Interviewer: The site features a serine whose backbone takes hydrogen bonds from a nanobody's tryptophan and threonine. It belongs to an anti-sigma factor antagonist from a Rhodothermaceae bacterium.

The target reads: MSLNITWEFEDGIRVALLNGRVDSRNALLFKETVVGELEGDDRALILDFVSLDYISSAGLRVVLELAKLYSAPRQFLICGLSSAVQEVFEISGFTQIIKIYKTLEQARDSL

The starting nanobody reads: EVQLVESGGGLVQAGGSLRLSCVASGIISGLAFAAWYRQPPGNERDWVATILYGIKFYADSVKGRFTVSRDNAKNTLYLQMNSLEPEDTATYYCWDFDHRIWGQGTLVTVSS

Designer: That is target S92, on a mostly helical surface. Numbering runs sequentially along each chain, without an antibody scheme. All structures and binding outcomes here are computed, not measured.

Interviewer: Binder A32, G54 and K56 make no steady contact. Would A32->Y + G54->E + K56->E be a stronger or weaker candidate?

Designer: Stronger, by prediction, so it becomes the reference. Binder Y32 and Y53 hydrogen-bond to target S57. E54 forms a salt bridge with target R61, despite the like-charged E65 nearby, while E56 stays free. The new polar pairings probably help, though no mutation is isolated.

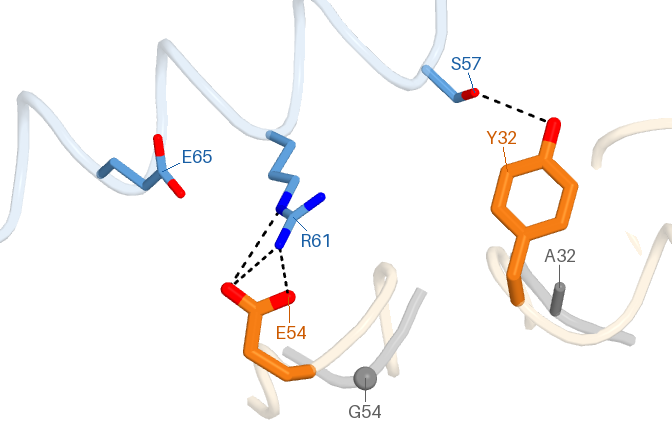
G54->E and A32->Y beside target S57, R61 and E65, with old side chains gray, new ones orange and target residues blue. Dashes in these pictures mark polar contacts in a single prediction; the description keeps to bonds found in a majority of the models.

Interviewer: G30 makes no steady contact, F33 rests on target L60, V88 and S92, and F97 on I91 and S92. Is G30->P + F33->L + F97->L an improvement?

Designer: No, a predicted step backward. P30 stays free, L33 keeps only target S92, and L97 shifts to V88. Binder W47 and Y53 lose their hydrogen bonds. The leucines may fill the space less well.

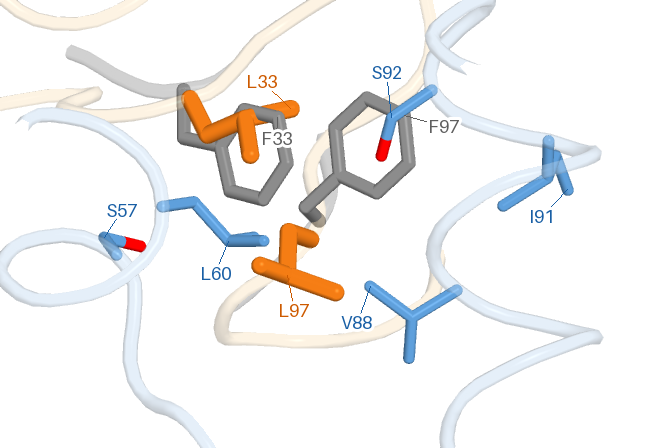
F33->L and F97->L near target L60, V88, I91 and S92.

Interviewer: I28 has no steady partner, and I55 touches target L64. What comes of I28->T + F33->L + I55->Y?

Designer: A predicted reduction. T28 stays free, L33 moves to target S57 and F94, and Y55 adds K68. Binder Y53 loses its hydrogen bond and F97 leaves target I91, perhaps outweighing the added reach.

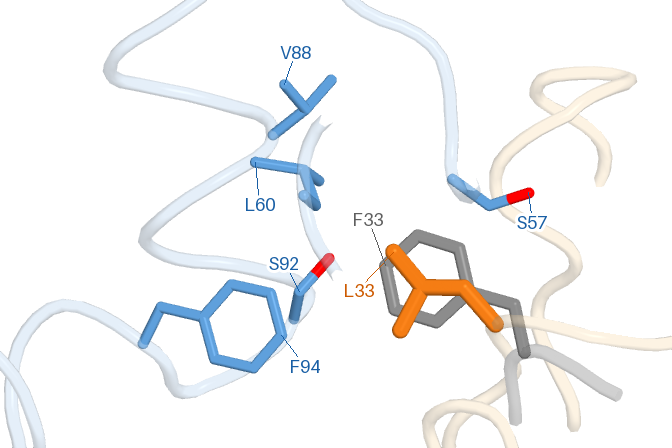
F33->L near target S57, L60, V88, S92 and F94.

Interviewer: F97 lies against target I91 and S92, and D98 is unengaged. How would binding shift with F97->L + D98->E?

Designer: It is expected to stay about level, so the reference stands. L97 keeps both partners, and E98 just grazes target S57. A ring seems unnecessary at binder position 97.

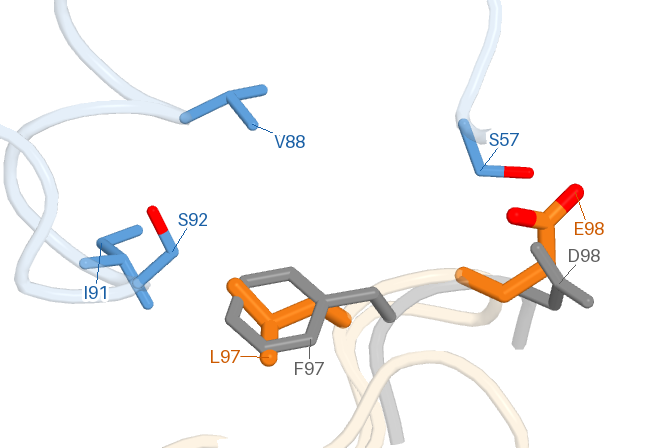
F97->L and D98->E near target S57, V88, I91 and S92.

Interviewer: Y53 hydrogen-bonds to target S57 and covers A58 and R61. Could Y53->H + F97->Y cost some grip?

Designer: Yes, the modelled grip loosens. H53 only brushes target S57 and R61, and Y97 trades I91 and S92 for V88. Histidine may be too short to replace tyrosine here.

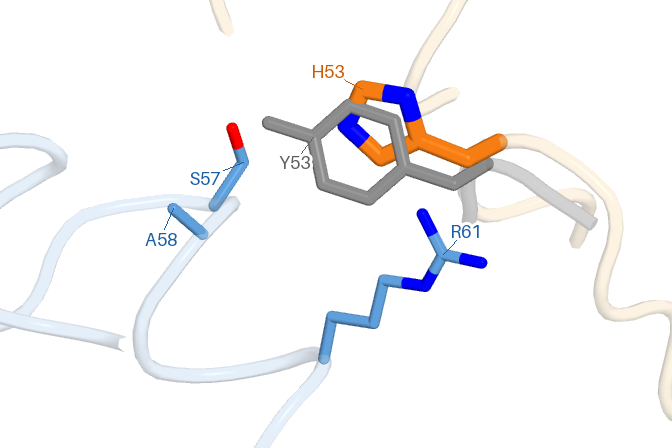
Y53->H beside target S57, A58 and R61.

Interviewer: Does I28->T + F33->L, changing the free isoleucine and the ring on target L60, V88 and S92, strengthen or weaken binding?

Designer: It is predicted to weaken it. L33 retains only target S92, and the W47 and Y53 hydrogen bonds disappear. Losing the ring plausibly unsettles its neighbours, though T28 could contribute without touching the target.

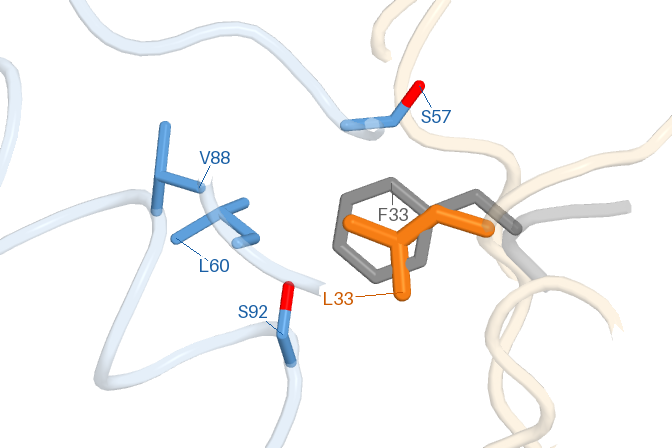
F33->L near target S57, L60, V88 and S92.

Interviewer: A34 has no steady contact, while F33 and I55 still meet target L60 and L64, respectively. Is F33->L + A34->M + I55->Y stronger or weaker?

Designer: Stronger in the prediction, and the new reference. Y55 spreads across target R61, L64, E65 and K68, hydrogen-bonding to E65. That may offset L33's reduced packing and the lost W47 and Y53 bonds. Yet L33 and Y55 fared worse alongside T28, so context matters. M34 stays unengaged, so contacts don't explain its role.

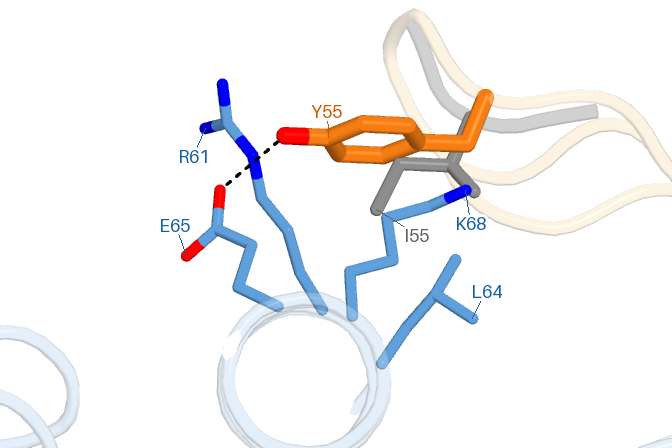
I55->Y beside target R61, L64, E65 and K68.

Interviewer: L52 nestles among target S57, L60, R61, L64 and F94. E54 pairs with R61, and F97 now meets S56, S57 and V88. Does L52->G + E54->V + F97->W improve things?

Designer: No, it is a large predicted step backward, with no reliable placement on the target. Removing a central hydrophobic side chain and a salt bridge could explain it, as could tryptophan's bulk.

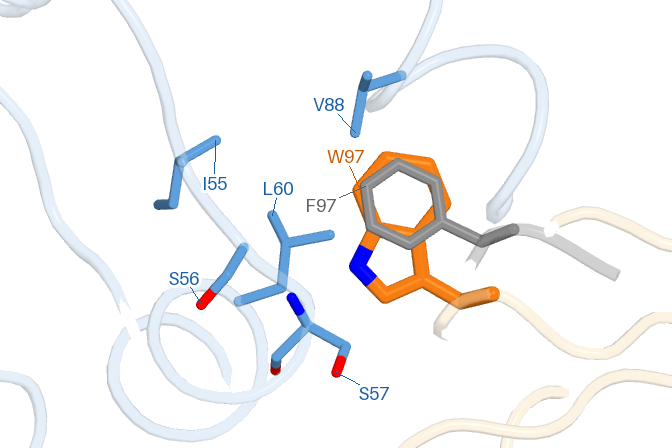
F97->W near target S56, S57, L60 and V88.

Interviewer: Y32 grazes target S57, L33 touches S92, and L52 covers L60 and F94. What follows from Y32->L + L33->E + L52->D?

Designer: A steep predicted reduction, and the binding geometry becomes uncertain. Carboxylates probably pay heavily for shedding water against this hydrophobic patch.

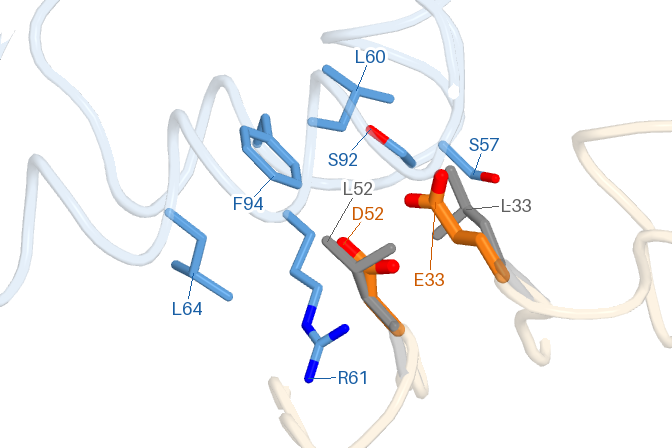
L52->D and L33->E, overlaid on the reference pose, near target L60, R61, S92 and F94.

Interviewer: F97 contacts target S56, S57 and V88, and R100 skims V88. How would F97->L + R100->S shift binding?

Designer: It is expected to strengthen, and this design becomes the reference. L97 keeps target S57 and V88, while S100 has no steady partner. No gained contact explains the result; smaller side chains may simply fit more comfortably.

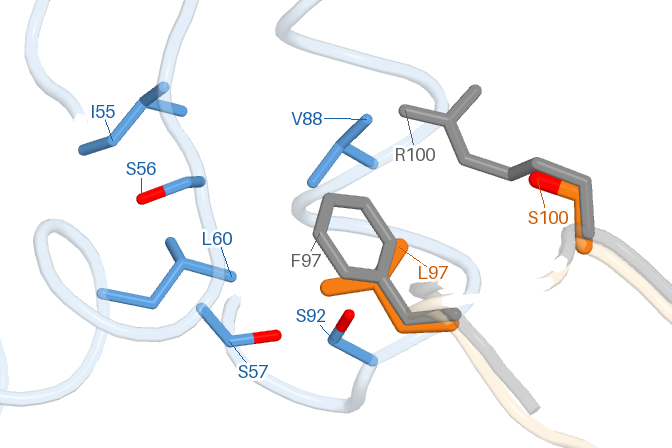
F97->L and R100->S near target S56, S57 and V88.

Interviewer: T50 hydrogen-bonds to target S92's backbone, E54 pairs with R61, and W95 leans on I91. Could T50->N + E54->D + W95->Y loosen the grip?

Designer: Yes, the predicted grip loosens sharply, leaving no trustworthy arrangement. The swaps look conservative, but hydrogen bonds and salt bridges depend on reach, and tyrosine offers less surface than tryptophan. Any of them could be responsible.

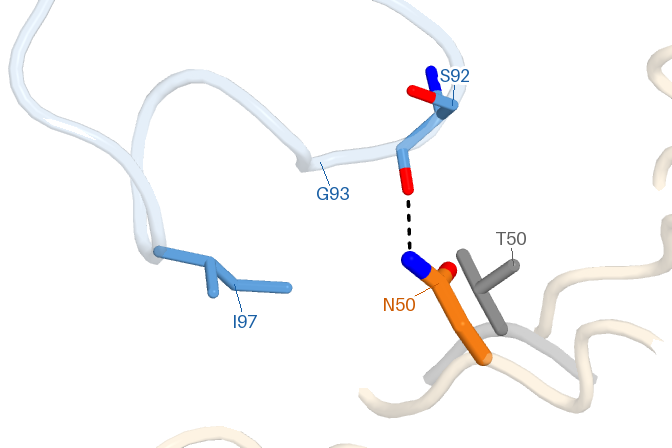
T50->N beside target S92, G93 and I97.

Interviewer: A35 brushes target I91, Y53 covers S57, A58 and R61, and F57 sits on L64, G93, F94 and I97. Does A35->M + Y53->D + F57->W strengthen or weaken binding?

Designer: It is predicted to weaken it greatly. M35 reaches target S92, and W57 hydrogen-bonds to the S92 and G93 backbone but leaves L64. D53 pairs with target R61, while E54 loses that bridge. The new polar bonds apparently cannot repay the lost packing.

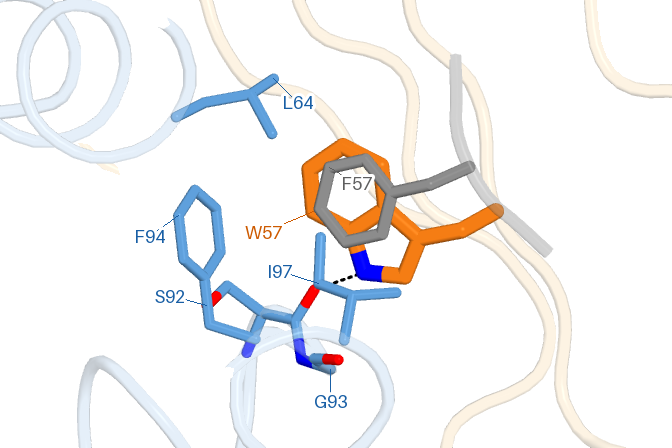
F57->W near target L64, S92, G93, F94 and I97.

Interviewer: Y32 rests on target S57, L33 on S92, and T50 bonds to that serine's backbone. Is Y32->H + L33->R + T50->S a stronger or weaker candidate?

Designer: Far weaker, by prediction, with no dependable docking. Serine keeps the hydroxyl, so I suspect the bulky, charged arginine more, but the effects cannot be separated.

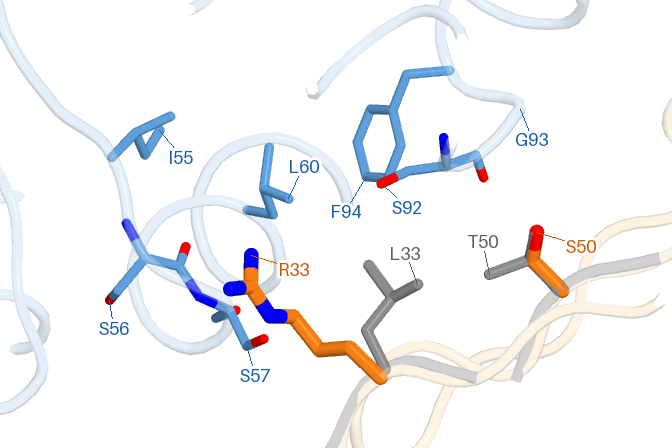
L33->R and T50->S, overlaid on the reference pose, near target S57, L60, S92 and F94.

Interviewer: T50 bonds to target S92, and Y55 to E65 while lying along K68. Is T50->L + Y55->R an improvement?

Designer: No, a major predicted setback. L50 touches target S92 but has no hydroxyl to offer, and R55 sits near the like-charged K68. Binder F57 also slips off target G93 and F94. Lost hydrogen bonds and repulsion probably compound each other.

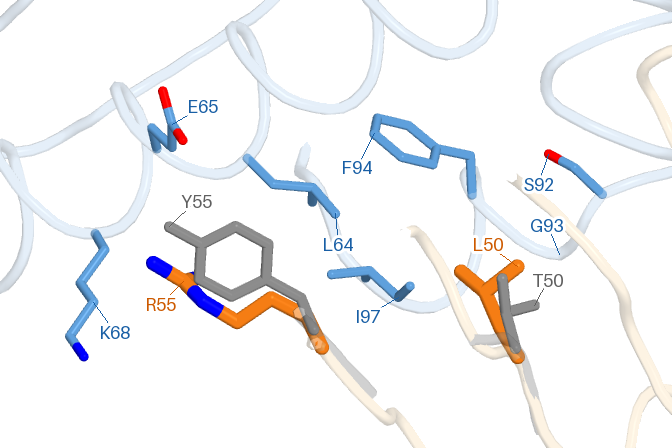
Y55->R and T50->L near target E65, K68, S92 and G93.

Interviewer: L52, Y53 and F57 together cover target S57 through R61, plus L64, F94 and I97. What is the outcome of L52->G + Y53->P + F57->L?

Designer: A large predicted reduction, with no convincing complex. CDR2 gives up much of its packing surface, and glycine and proline may also reshape the loop.

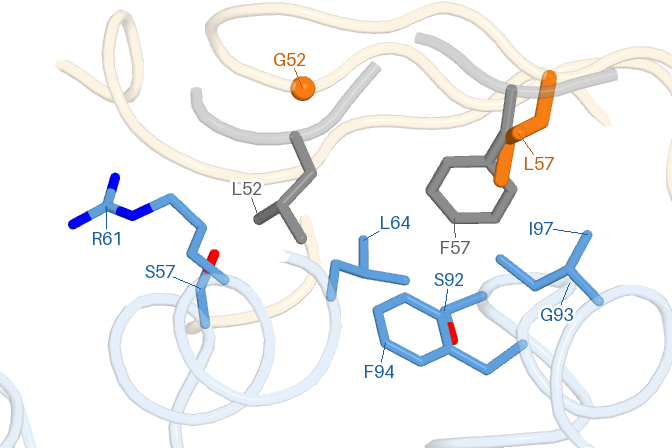
F57->L and L52->G near target R61, L64, F94 and I97.

Interviewer: Y53 lies on target S57, A58 and R61, and F57 on L64, G93, F94 and I97. How would Y53->N + F57->H shift binding?

Designer: It is expected to weaken severely, and the nanobody's position is unresolved. Smaller, polar side chains probably cover these surfaces poorly.

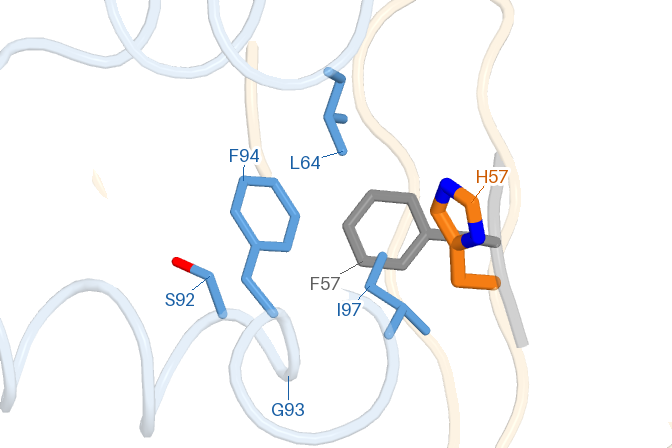
F57->H near target L64, G93, F94 and I97.

Interviewer: Which design comes out best overall?

Designer: The one carrying A32->Y + F33->L + A34->M + G54->E + I55->Y + K56->E + F97->L + R100->S. Its interface is confidently modelled, and it is predicted to bind far better than the start.

Its sequence is: EVQLVESGGGLVQAGGSLRLSCVASGIISGLYLMAWYRQPPGNERDWVATILYEYEFYADSVKGRFTVSRDNAKNTLYLQMNSLEPEDTATYYCWDLDHSIWGQGTLVTVSS

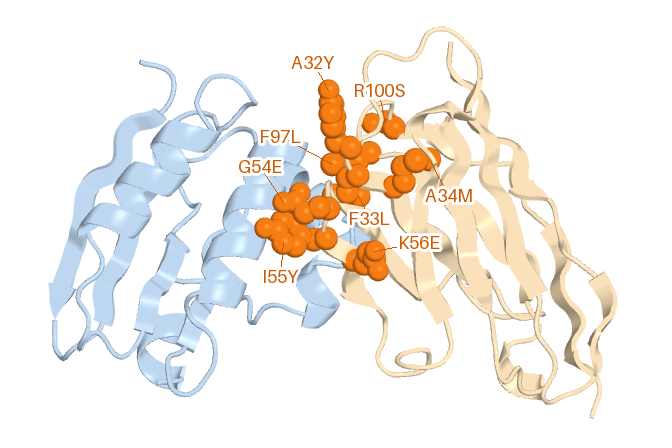
The final complex, with the target pale blue, the binder pale orange and side chains that differ from the start as orange spheres.

Interviewer: What does this target want from a binder?

Designer: The predictions favor a hydrophobic CDR2 core, with binder L52 and F57 covering target L60, L64, F94 and I97. Around it, they favor tyrosine at binder 53 over target S57 and A58, glutamate at 54 facing R61, and tyrosine at 55 reaching E65. Binder T50 and Y37 supply hydroxyls to the backbone at target S92, E90 and I91, while W95 and W102 pack on I91. Leucine can serve at binder 33 and 97, depending on context.

The predictions disfavor charges at binder 33 or 52, a positive charge facing target K68, and shrinking CDR2's packing residues. Since the mutations came in groups, these preferences remain inferences.